Side-chain recognition between a helical minibinder and a barnase inhibitor

The target is a barnase inhibitor from Solirubrobacterales, or possibly one domain of it: MSVLTDPATAATSTPVPVLQDRLDTLRAQAHELGFTIVDVDLHDHPGSADLVARFAGPLQFPDWVGSTLDALTDALRDLSWHEAPGYLVVVDGPRDPRLAGVLQDAAEFQAQDGIPFWGVWVVPPPQTGP

The starting design is a minibinder of 93 residues: SEEAKERRKEFVELRIHLKELMRRARQIPNLPLEERIEEIEEIIEEGEEVLEELERVPVENEDDRRDSERTFNLIEDLMEMLRELLREALAAQ

Backbone model:
Amino acid sequence: MSVLTDPATAATSTPVPVLQDRLDTLRAQAHELGFTIVDVDLHDHPGSADLVARFAGPLQFPDWVGSTLDALTDALRDLSWHEAPGYLVVVDGPRDPRLAGVLQDAAEFQAQDGIPFWGVWVVPPPQTGP
Amino acid sequence: SEEAKERRKEFVELRIHLKELMRRARQIPNLPLEERIEEIEEIIEEGEEVLEELERVPVENEDDRRDSERTFNLIEDLMEMLRELLREALAAQ
């Protein structure tokens, strides 16, 4: 039984730092379980509206979900329009405490529905020069 | 329609409120024993208000019926949790 299916563990762990060389295994596990996977790249330093848009496509946000972080928070707390056995959000880029808080909150609320919601933050390999 | 979009939004907001109440209920064992029953009763009152609000949302199609049922199921889950917490608090007195 995979730990990925445990909503309580997801809620207490999110966001989880994950080494870059472990991501393929994690994605394969999530995919096998039928999870919806959302990839969020932060290296271009998106504003709130762009950040929300990166969730809206993969999670099929309805038109009434706004473009603020508050709207994102509310949407991730429910996700009733995109039912899945679990969710995996992979964030690659500089740490953003606002987004980290949004993911932790989502994991807690989804756990109340018995749904694992995992937020992970990619830990890049050490740079060894050109 | 705009009216259908507003109903969807309202159902989601009610479920979010219920999940906030469930979060609050889970903290009850962390309260001093003499405060638990009052907190349980307050959450019950708020849950009953959510039920009243749910009953006022029009149900005009299949999506509405599904949303209403899902929201009602969360109310039932909350009330079951609160009944158990109440039994435990009374037994501990």
């Amino acid at each position: 039984m995979s730990v990925l299916t445990d909503p309580a563990t997801a809620a207490t762990s999110t966001p989880v730092p994950v080494l870059q060389d472990r991501l393929d295994t994690l994605r394969a596990q999530a995919h096998e379980l039928g999870f919806t996977i959302v990839d969020v790249d932060l290296h271009d330093h998106p504003g709130s509206a762009d950040l929300v848009a990166r969730f809206a496509g993969p999670l099929q946000f309805p038109d009434w979900v706004g473009s603020t972080l508050d709207a994102l928070t509310d949407a991730l707390r429910d996700l009733s329009w995109h039912e899945a056995p679990g969710y995996l959000v992979v964030v690659d880029g500089p740490r953003d405490p606002r987004l980290a808080g949004v993911l932790q909150d989502a994991a807690e609320f989804q756990a109340q529905d018995g749904i694992p919601f995992w937020g992970v933050w990619v830990v890049p390999p050490p740079q060894t020069g050109p | 329609s705009e009216e259908a979009k507003e109903r969807r939004k309202e159902f989601v907001e009610l479920r979010i409120h219920l999940k906030e109440l469930m979060r609050r209920a889970r903290q009850i064992p962390n309260l001093p024993l003499e405060e638990r029953i009052e907190e349980i009763e307050e959450i019950i009152e708020e849950g009953e208000e959510v039920l009243e609000e749910l009953e006022r949302v029009p149900v005009e199609n299949e999506d509405d019926r599904r949303d209403s049922e899902r929201t009602f199921n969360l109310i039932e889950d909350l009330m079951e949790m609160l009944r158990e917490l109440l039994r435990e608090a009374l037994a501990a007195q």

The site spans helices and loops of the target. It offers the aromatic rings of W64 and F109, acidic groups including D63, D74, D78 and D113, the polar S80 and Q112, and the basic R77. The starting design lays its first helix across this surface, while R66 and R70 on its third helix form salt bridges with target E83.

All structures and binding outcomes here are computed predictions, with no measurements behind them. Each step applies one or more changes to the best design so far, initially the starting design.

Step 1. R23H replaces a first-helix arginine that forms salt bridges with target D105 and E108, rests on F109 and lies near the like charge of R77. The change is predicted to impair binding and is not kept. The variant cannot be placed reliably on the target, so its contacts are unknown. In this setting, the salt bridges may be worth more than relief from the nearby positive charge.

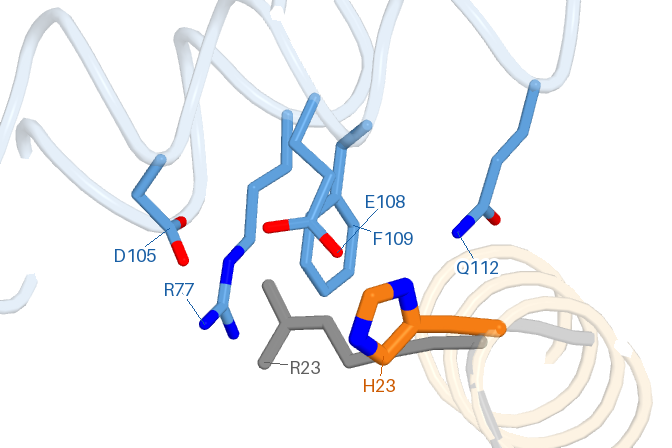
R23H is laid onto the earlier design's pose, with the old side chain in gray, the new one in orange and target R77, D105, E108, F109 and Q112 in blue. Dashes in these pictures mark polar contacts in a single prediction; the description keeps to bonds found in a majority of the models.

Step 2. R15K+M22T+L74I alters the first and third helices. Binder R15 pairs with target D78 and hydrogen-bonds to S80, while binder M22 and L74 only graze target Q112 and D113, respectively. The result is predicted to be a looser binder than the best design so far. No dependable model of the complex emerges. Lysine may be unable to reproduce the hydrogen bonding of arginine's broad guanidinium group, but the three changes cannot be separated.

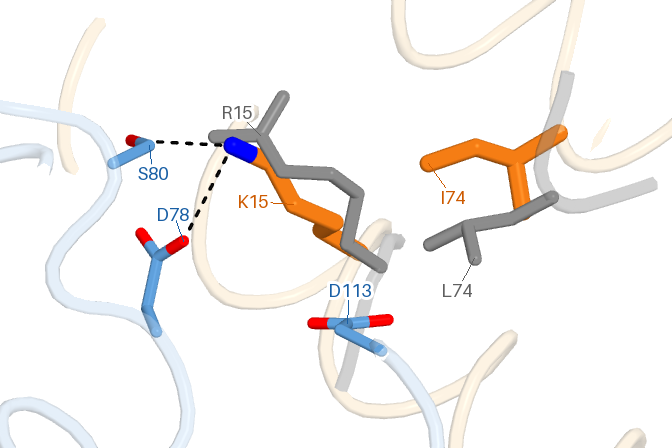
R15K and L74I are shown with target D78, S80 and D113.

Step 3. V12R+R26K+D63E replaces a valine lying against target W64 and D78, an arginine lying against target Q112, and the binder's own D63, a third-helix residue with no lasting target contact. The modelled grip loosens greatly, and the binding geometry becomes uncertain. Burying a large charged group in the valine's place could be costly, although the other changes may contribute.

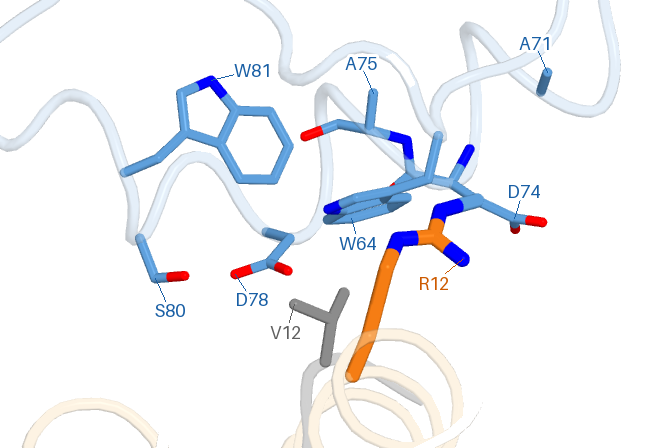
V12R is shown among target W64, D74, D78, W81 and their neighbours.

Step 4. K9V changes a first-helix lysine that leans on target W64. Against the best design so far, the variant ranks lower for predicted binding. It has no trustworthy placement, so the contacts do not explain the loss. The shorter, branched side chain may meet the ring less well with these particular binder neighbours.

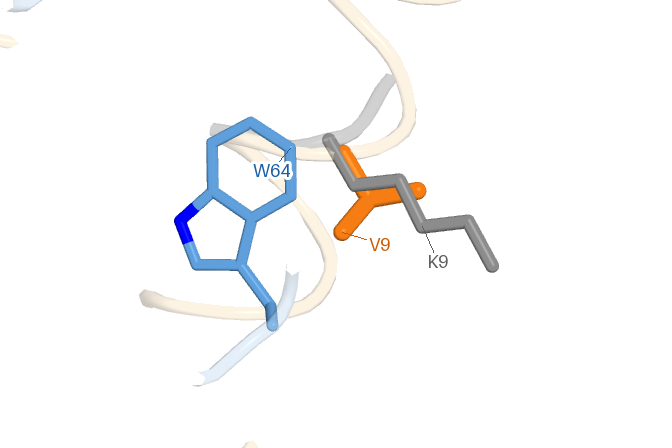
K9V is shown beside target W64.

Step 5. K19T removes a first-helix lysine that forms a salt bridge with target D113, lies against F109 and Q112, and hydrogen-bonds to Q112 and the backbone of R77. The change is predicted to impair binding severely. The new contacts cannot be established, but threonine is presumably too short to cross the aromatic surface, and it has no charge to offer the aspartate.

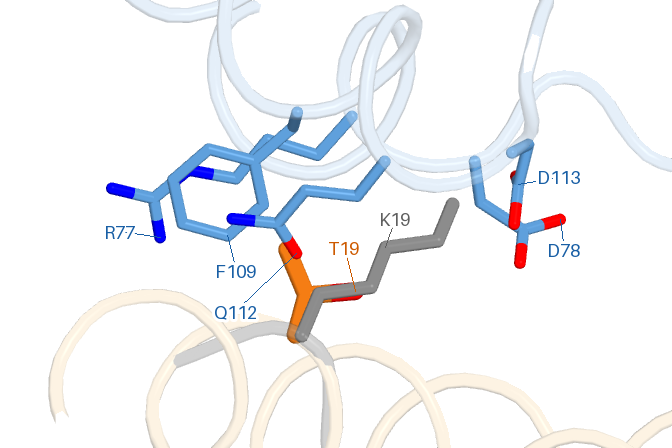
K19T is laid onto the earlier design's pose, with target R77, D78, F109, Q112 and D113.

Step 6. I16D puts an aspartate in the middle of the first helix, where isoleucine sits against target D74 and R77. The resulting binder is expected to be far looser than the best design so far, and it finds no well-defined position. A carboxylate here would probably have to shed water close to target D74 and D78, a cost that nearby R77 seems unable to repay.

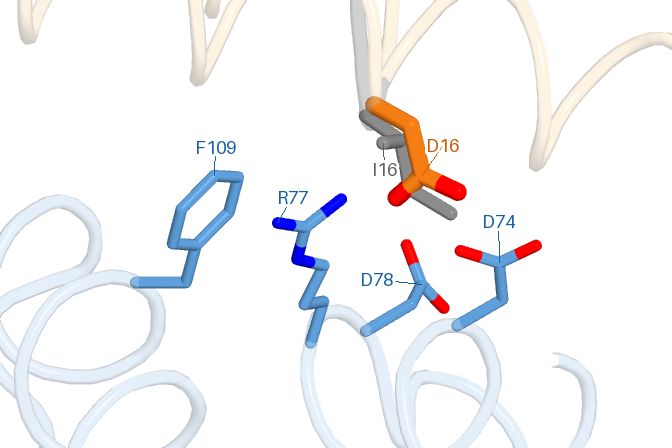
I16D is laid onto the earlier design's pose, with target D74, R77, D78 and F109.

Step 7. R26N shortens the arginine that meets target Q112 near the end of the first helix. The predicted grip on the target loosens. With no reliable structure for the variant, one can only infer that asparagine lacks the reach or the positive charge that suits this edge of the site.

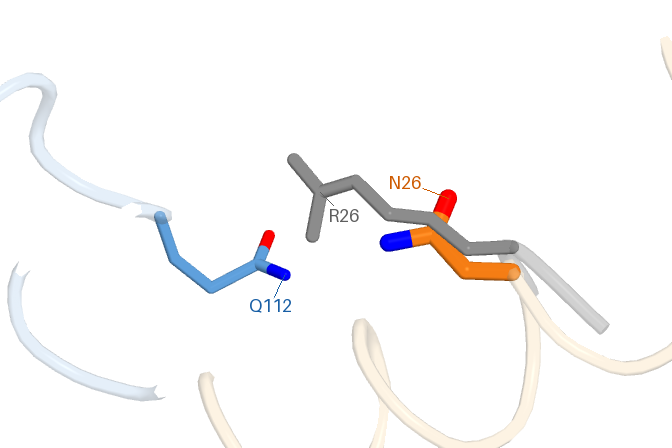
R26N is shown beside target Q112.

Step 8. R23D reverses the charge of the arginine that pairs with target D105 and E108, close to R77 and F109. The variant ranks far lower for computed binding, and the starting design remains the best so far. Its placement is unresolved. Aspartate would turn attraction to the two acids into repulsion, which may explain why it fares worse than histidine does in step 1.

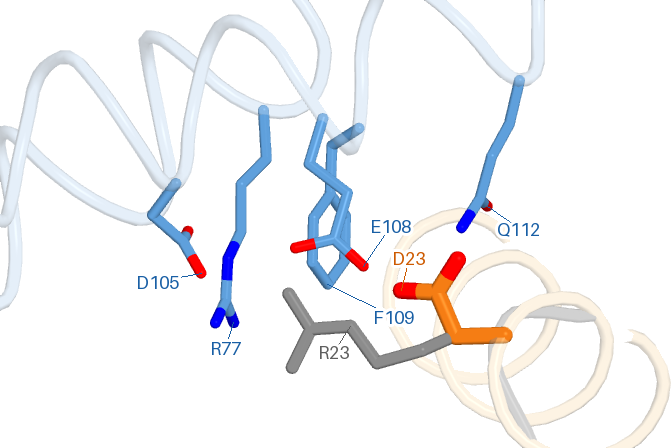
R23D is laid onto the earlier design's pose, with target R77, D105, E108, F109 and Q112.

Step 9. K9V+V12M+E13H changes a cluster on the first helix. Binder K9 touches target W64, binder V12 touches target W64 and D78, and binder E13 has no steady partner. Together the changes are predicted to improve binding, and all three are carried forward. On the binder, V9 keeps the contact with target W64, M12 reaches target W64, D74, D78 and W81, and H13 hydrogen-bonds to target D74. Binder K5 and R8 also settle against target W64, and binder R26 gains a hydrogen bond to target Q112. Binder R23 loses both its salt bridge to target D105 and its closeness to R77. Flexible methionine plausibly fills the space between the tryptophans, while histidine replaces a negative charge near an acidic surface. Neither is tested alone, but together they evidently offset or remove the penalty that K9V carries by itself.

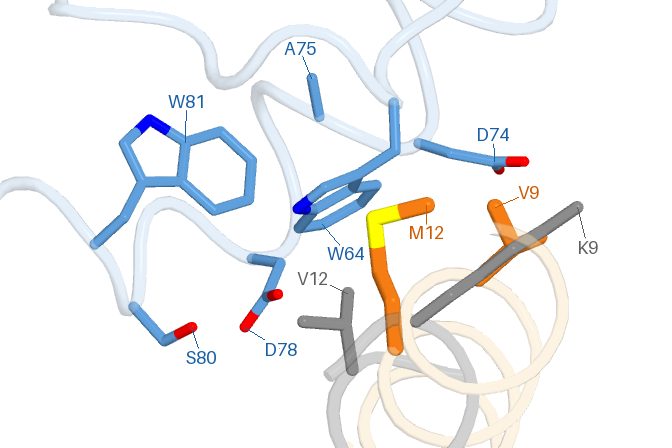
V12M and K9V are shown with target W64, D74, A75, D78, S80 and W81.

Step 10. I16T puts a smaller, more polar residue in place of the isoleucine, which now contacts target D74, R77 and F109. This gives a looser predicted binder than the best design so far. Of those partners, threonine keeps only R77. Binder K19 gains a backbone hydrogen bond to target Q112, while binder R26 loses its bond to that residue. As with I16D, the result suggests that this position needs enough nonpolar surface to cover the patch beneath it.

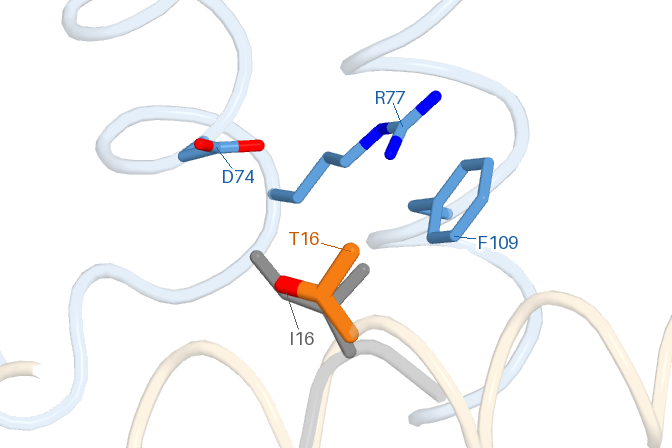
I16T is shown with target D74, R77 and F109.

Step 11. R8V replaces a first-helix arginine that lies against target W64. The modelled grip loosens sharply, and no convincing bound arrangement is found. Valine branches right beside the backbone, so it might crowd the approach to the tryptophan or disturb the helix, but there are no contacts to confirm either idea.

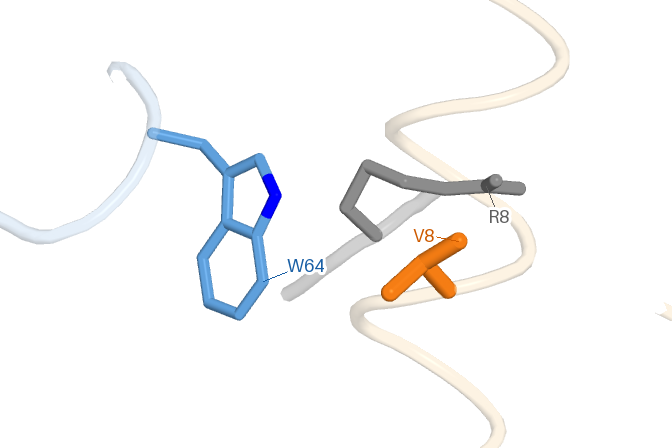
R8V is shown beside target W64.

Step 12. R8G removes altogether the same side chain that rests on target W64. Compared with the best design so far, the variant ranks higher for predicted binding, and the change is kept. Glycine only brushes the ring, but binder R15 now lies against target D78 and binder K19 hydrogen-bonds to that residue's backbone. The salt bridge from binder K5 to target D63 is lost, as is the hydrogen bond from binder R26 to target Q112. Since glycine usually destabilizes a helix, the benefit may be steric: an empty position could let the helix settle in a way that valine obstructs.

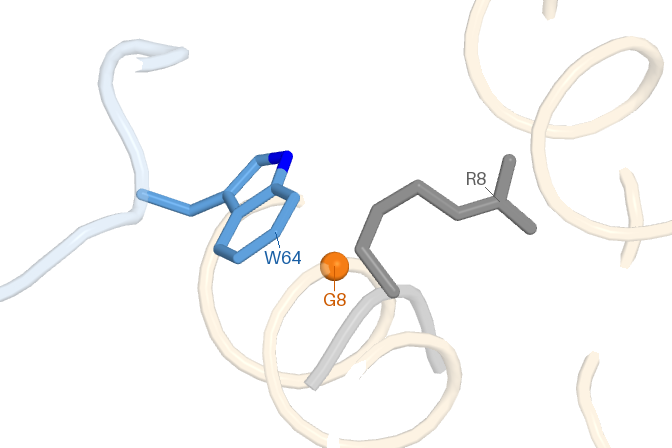
R8G is shown beside target W64.

Step 13. R23H is applied to a design in which the arginine rests on target F109 and Q112. The change is predicted to improve binding and is carried forward. Histidine keeps the contact with target Q112, binder R26 gains a salt bridge to target D113, and binder K19 gives up its hydrogen bonds to the backbone of target R77 and D78. The contrast with step 1 likely reflects context. There the arginine has salt bridges to lose, whereas here it has none, and a smaller residue may give binder R26 room to reach its acidic partner.

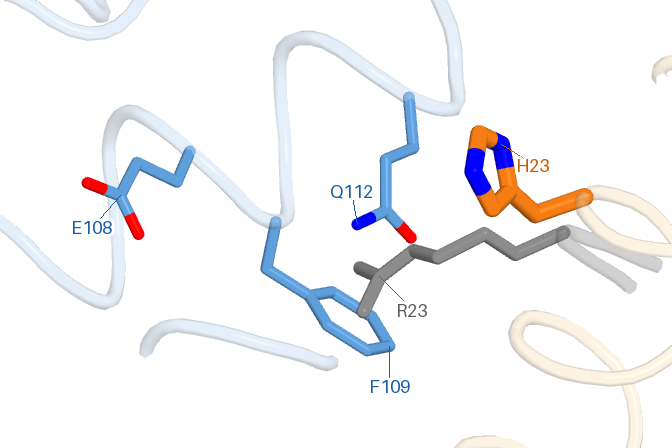
R23H is shown with target E108, F109 and Q112.

Step 14. E48L changes a second-helix glutamate that makes no sustained contact with the target. The resulting binder is predicted to be about as tight as the best design so far, and it is not adopted. Leucine finds no partner either, so the position probably lies too far from the interface to matter.

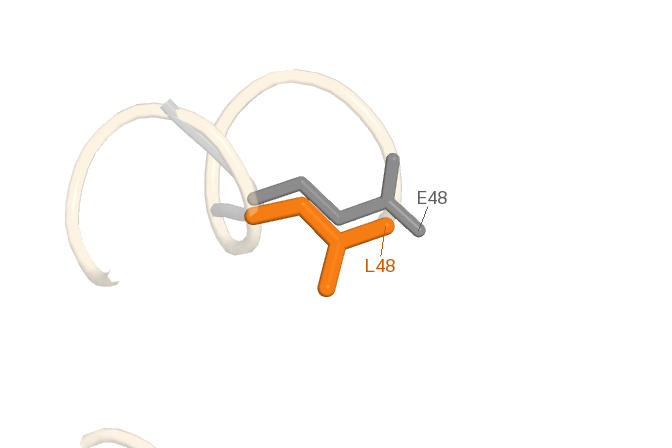
E48L is shown, with no target residue close enough to be drawn.

Step 15. R15Y+R26Q+D67N replaces two arginines and a third-helix aspartate. Binder R15 lies against target D78 and S80, with a salt bridge to the former and a hydrogen bond to the latter. Binder R26 bonds to target D113 and the backbone of Q112, and binder D67 grazes target W64. The computed grip loosens. Tyrosine preserves the packing but neither polar interaction, glutamine scarcely reaches target Q112, and asparagine has no steady contact. Binder H23 gains contacts with target F109 and D113, and binder R70 hydrogen-bonds to target S80, but binder I16 leaves target F109. The lost salt bridges are a likely cause, though no single change can be blamed.

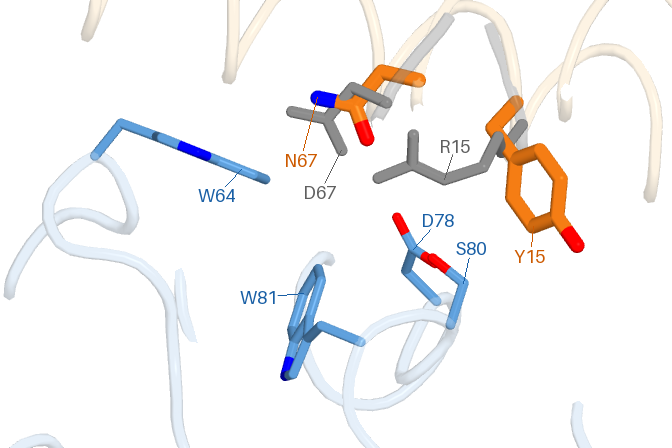
R15Y and D67N are shown with target W64, D78, S80 and W81.

Step 16. I16F introduces an aromatic ring where isoleucine meets target D74, R77 and F109. The variant ranks far below the best design so far for predicted binding. Phenylalanine touches target D74, R77 and D78, but not F109. Nearby, binder M12 loses target W81, binder H13 loses its hydrogen bond to target D74, and binder R15 no longer packs against target D78. New hydrogen bonds from binder K19 to the target R77 backbone and from binder D67 to target W64 apparently do not compensate. The ring seems to displace its neighbours, suggesting that shape matters here as well as hydrophobicity.

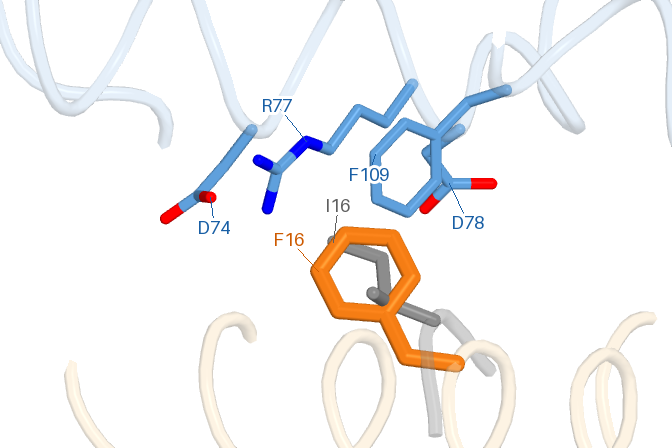
I16F is shown with target D74, R77, D78 and F109.

Step 17. V9R puts a long, charged side chain in place of the valine lying on target W64. The change is expected to make little difference to binding, and valine stays. Arginine keeps the packing and adds a hydrogen bond to the tryptophan's backbone. That bond may only just repay the cost of displacing water and ordering a flexible side chain.

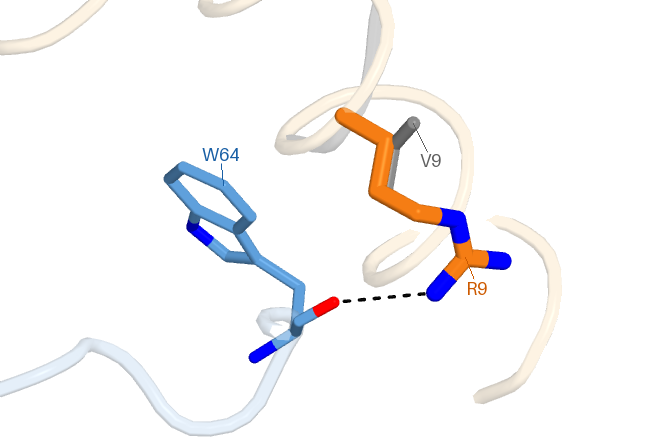
V9R is shown beside target W64.

Step 18. I44R replaces a second-helix isoleucine with no persistent target contact. The result is modelled as roughly as tight a binder as the best design so far, and the change is not kept. Arginine also makes no steady contact, consistent with this helix having little direct part in recognition.

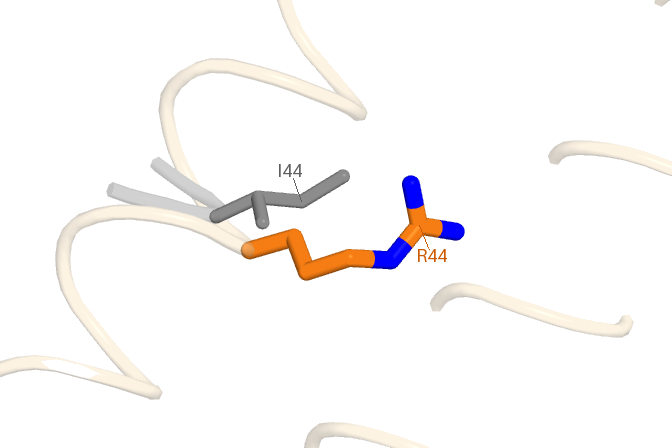
I44R is shown, with no target residue near enough to be drawn.

Step 19. R15I substitutes a branched hydrocarbon for the arginine that pairs with target D78 and hydrogen-bonds to S80 while lying against both. The predicted grip loosens. Isoleucine retains only the packing against target D78. Binder H23 gains contacts with target F109 and D113, while binder I16 loses target F109. This change isolates position 15, and it supports the inference from steps 2 and 15 that arginine's combination of charge, reach and hydrogen bonding is hard to replace.

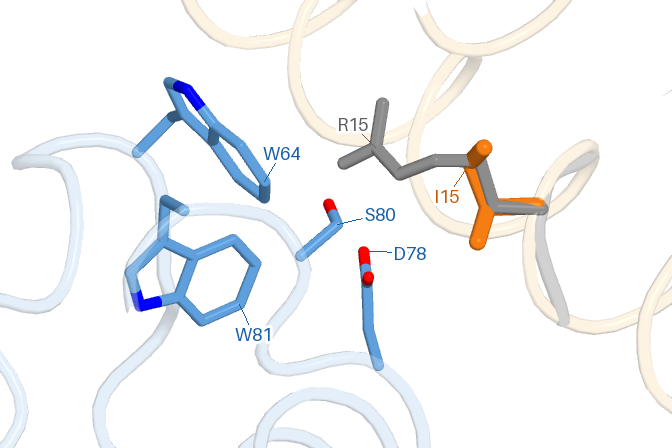
R15I is shown with target W64, D78, S80 and W81.

The best design overall is the one reached in step 13, which carries R8G+K9V+V12M+E13H+R23H. It ranks far above the starting design for predicted binding, and its interface is modelled with confidence.

Its sequence is: SEEAKERGVEFMHLRIHLKELMHRARQIPNLPLEERIEEIEEIIEEGEEVLEELERVPVENEDDRRDSERTFNLIEDLMEMLRELLREALAAQ

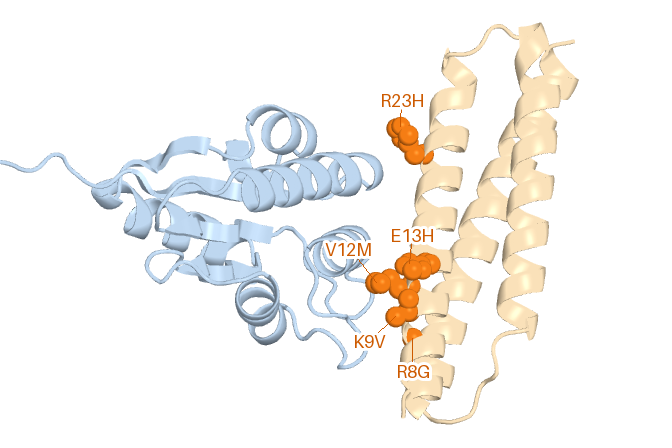
The whole final complex is shown with the target in pale blue, the binder in pale orange and the side chains that differ from the start as orange spheres.

For this target, the predictions favor a helix that covers the aromatic residues with nonpolar surface and meets the acids with long, basic side chains. At one end, binder K5, V9 and M12 gather around target W64, with M12 extending to target W81 and binder H13 bonding to target D74. The evidence for V9, M12 and H13 applies to them as a group, and position 9 also accepts arginine. Glycine is the best of the residues tried at binder position 8. From the third helix, binder R70 rests on target S80 and W81.

In the middle, the favored binder residues are arginine at 15 for target D78 and S80, isoleucine at 16 for target D74, R77 and F109, and lysine at 19 for target F109 and D113. Binder E20 pairs with target R77, although no step tests it. At the far end, binder R26 reaches target D113 and binder H23 lies on target Q112, with histidine favored only in the design where arginine at 23 has already lost its salt bridges.

The predictions argue against valine at binder position 8, an acidic, small polar or bulky aromatic residue at 16, an acid at 23, and short, uncharged replacements at 15, 19 or 26. The second-helix changes tried at 44 and 48 offer no predicted gain.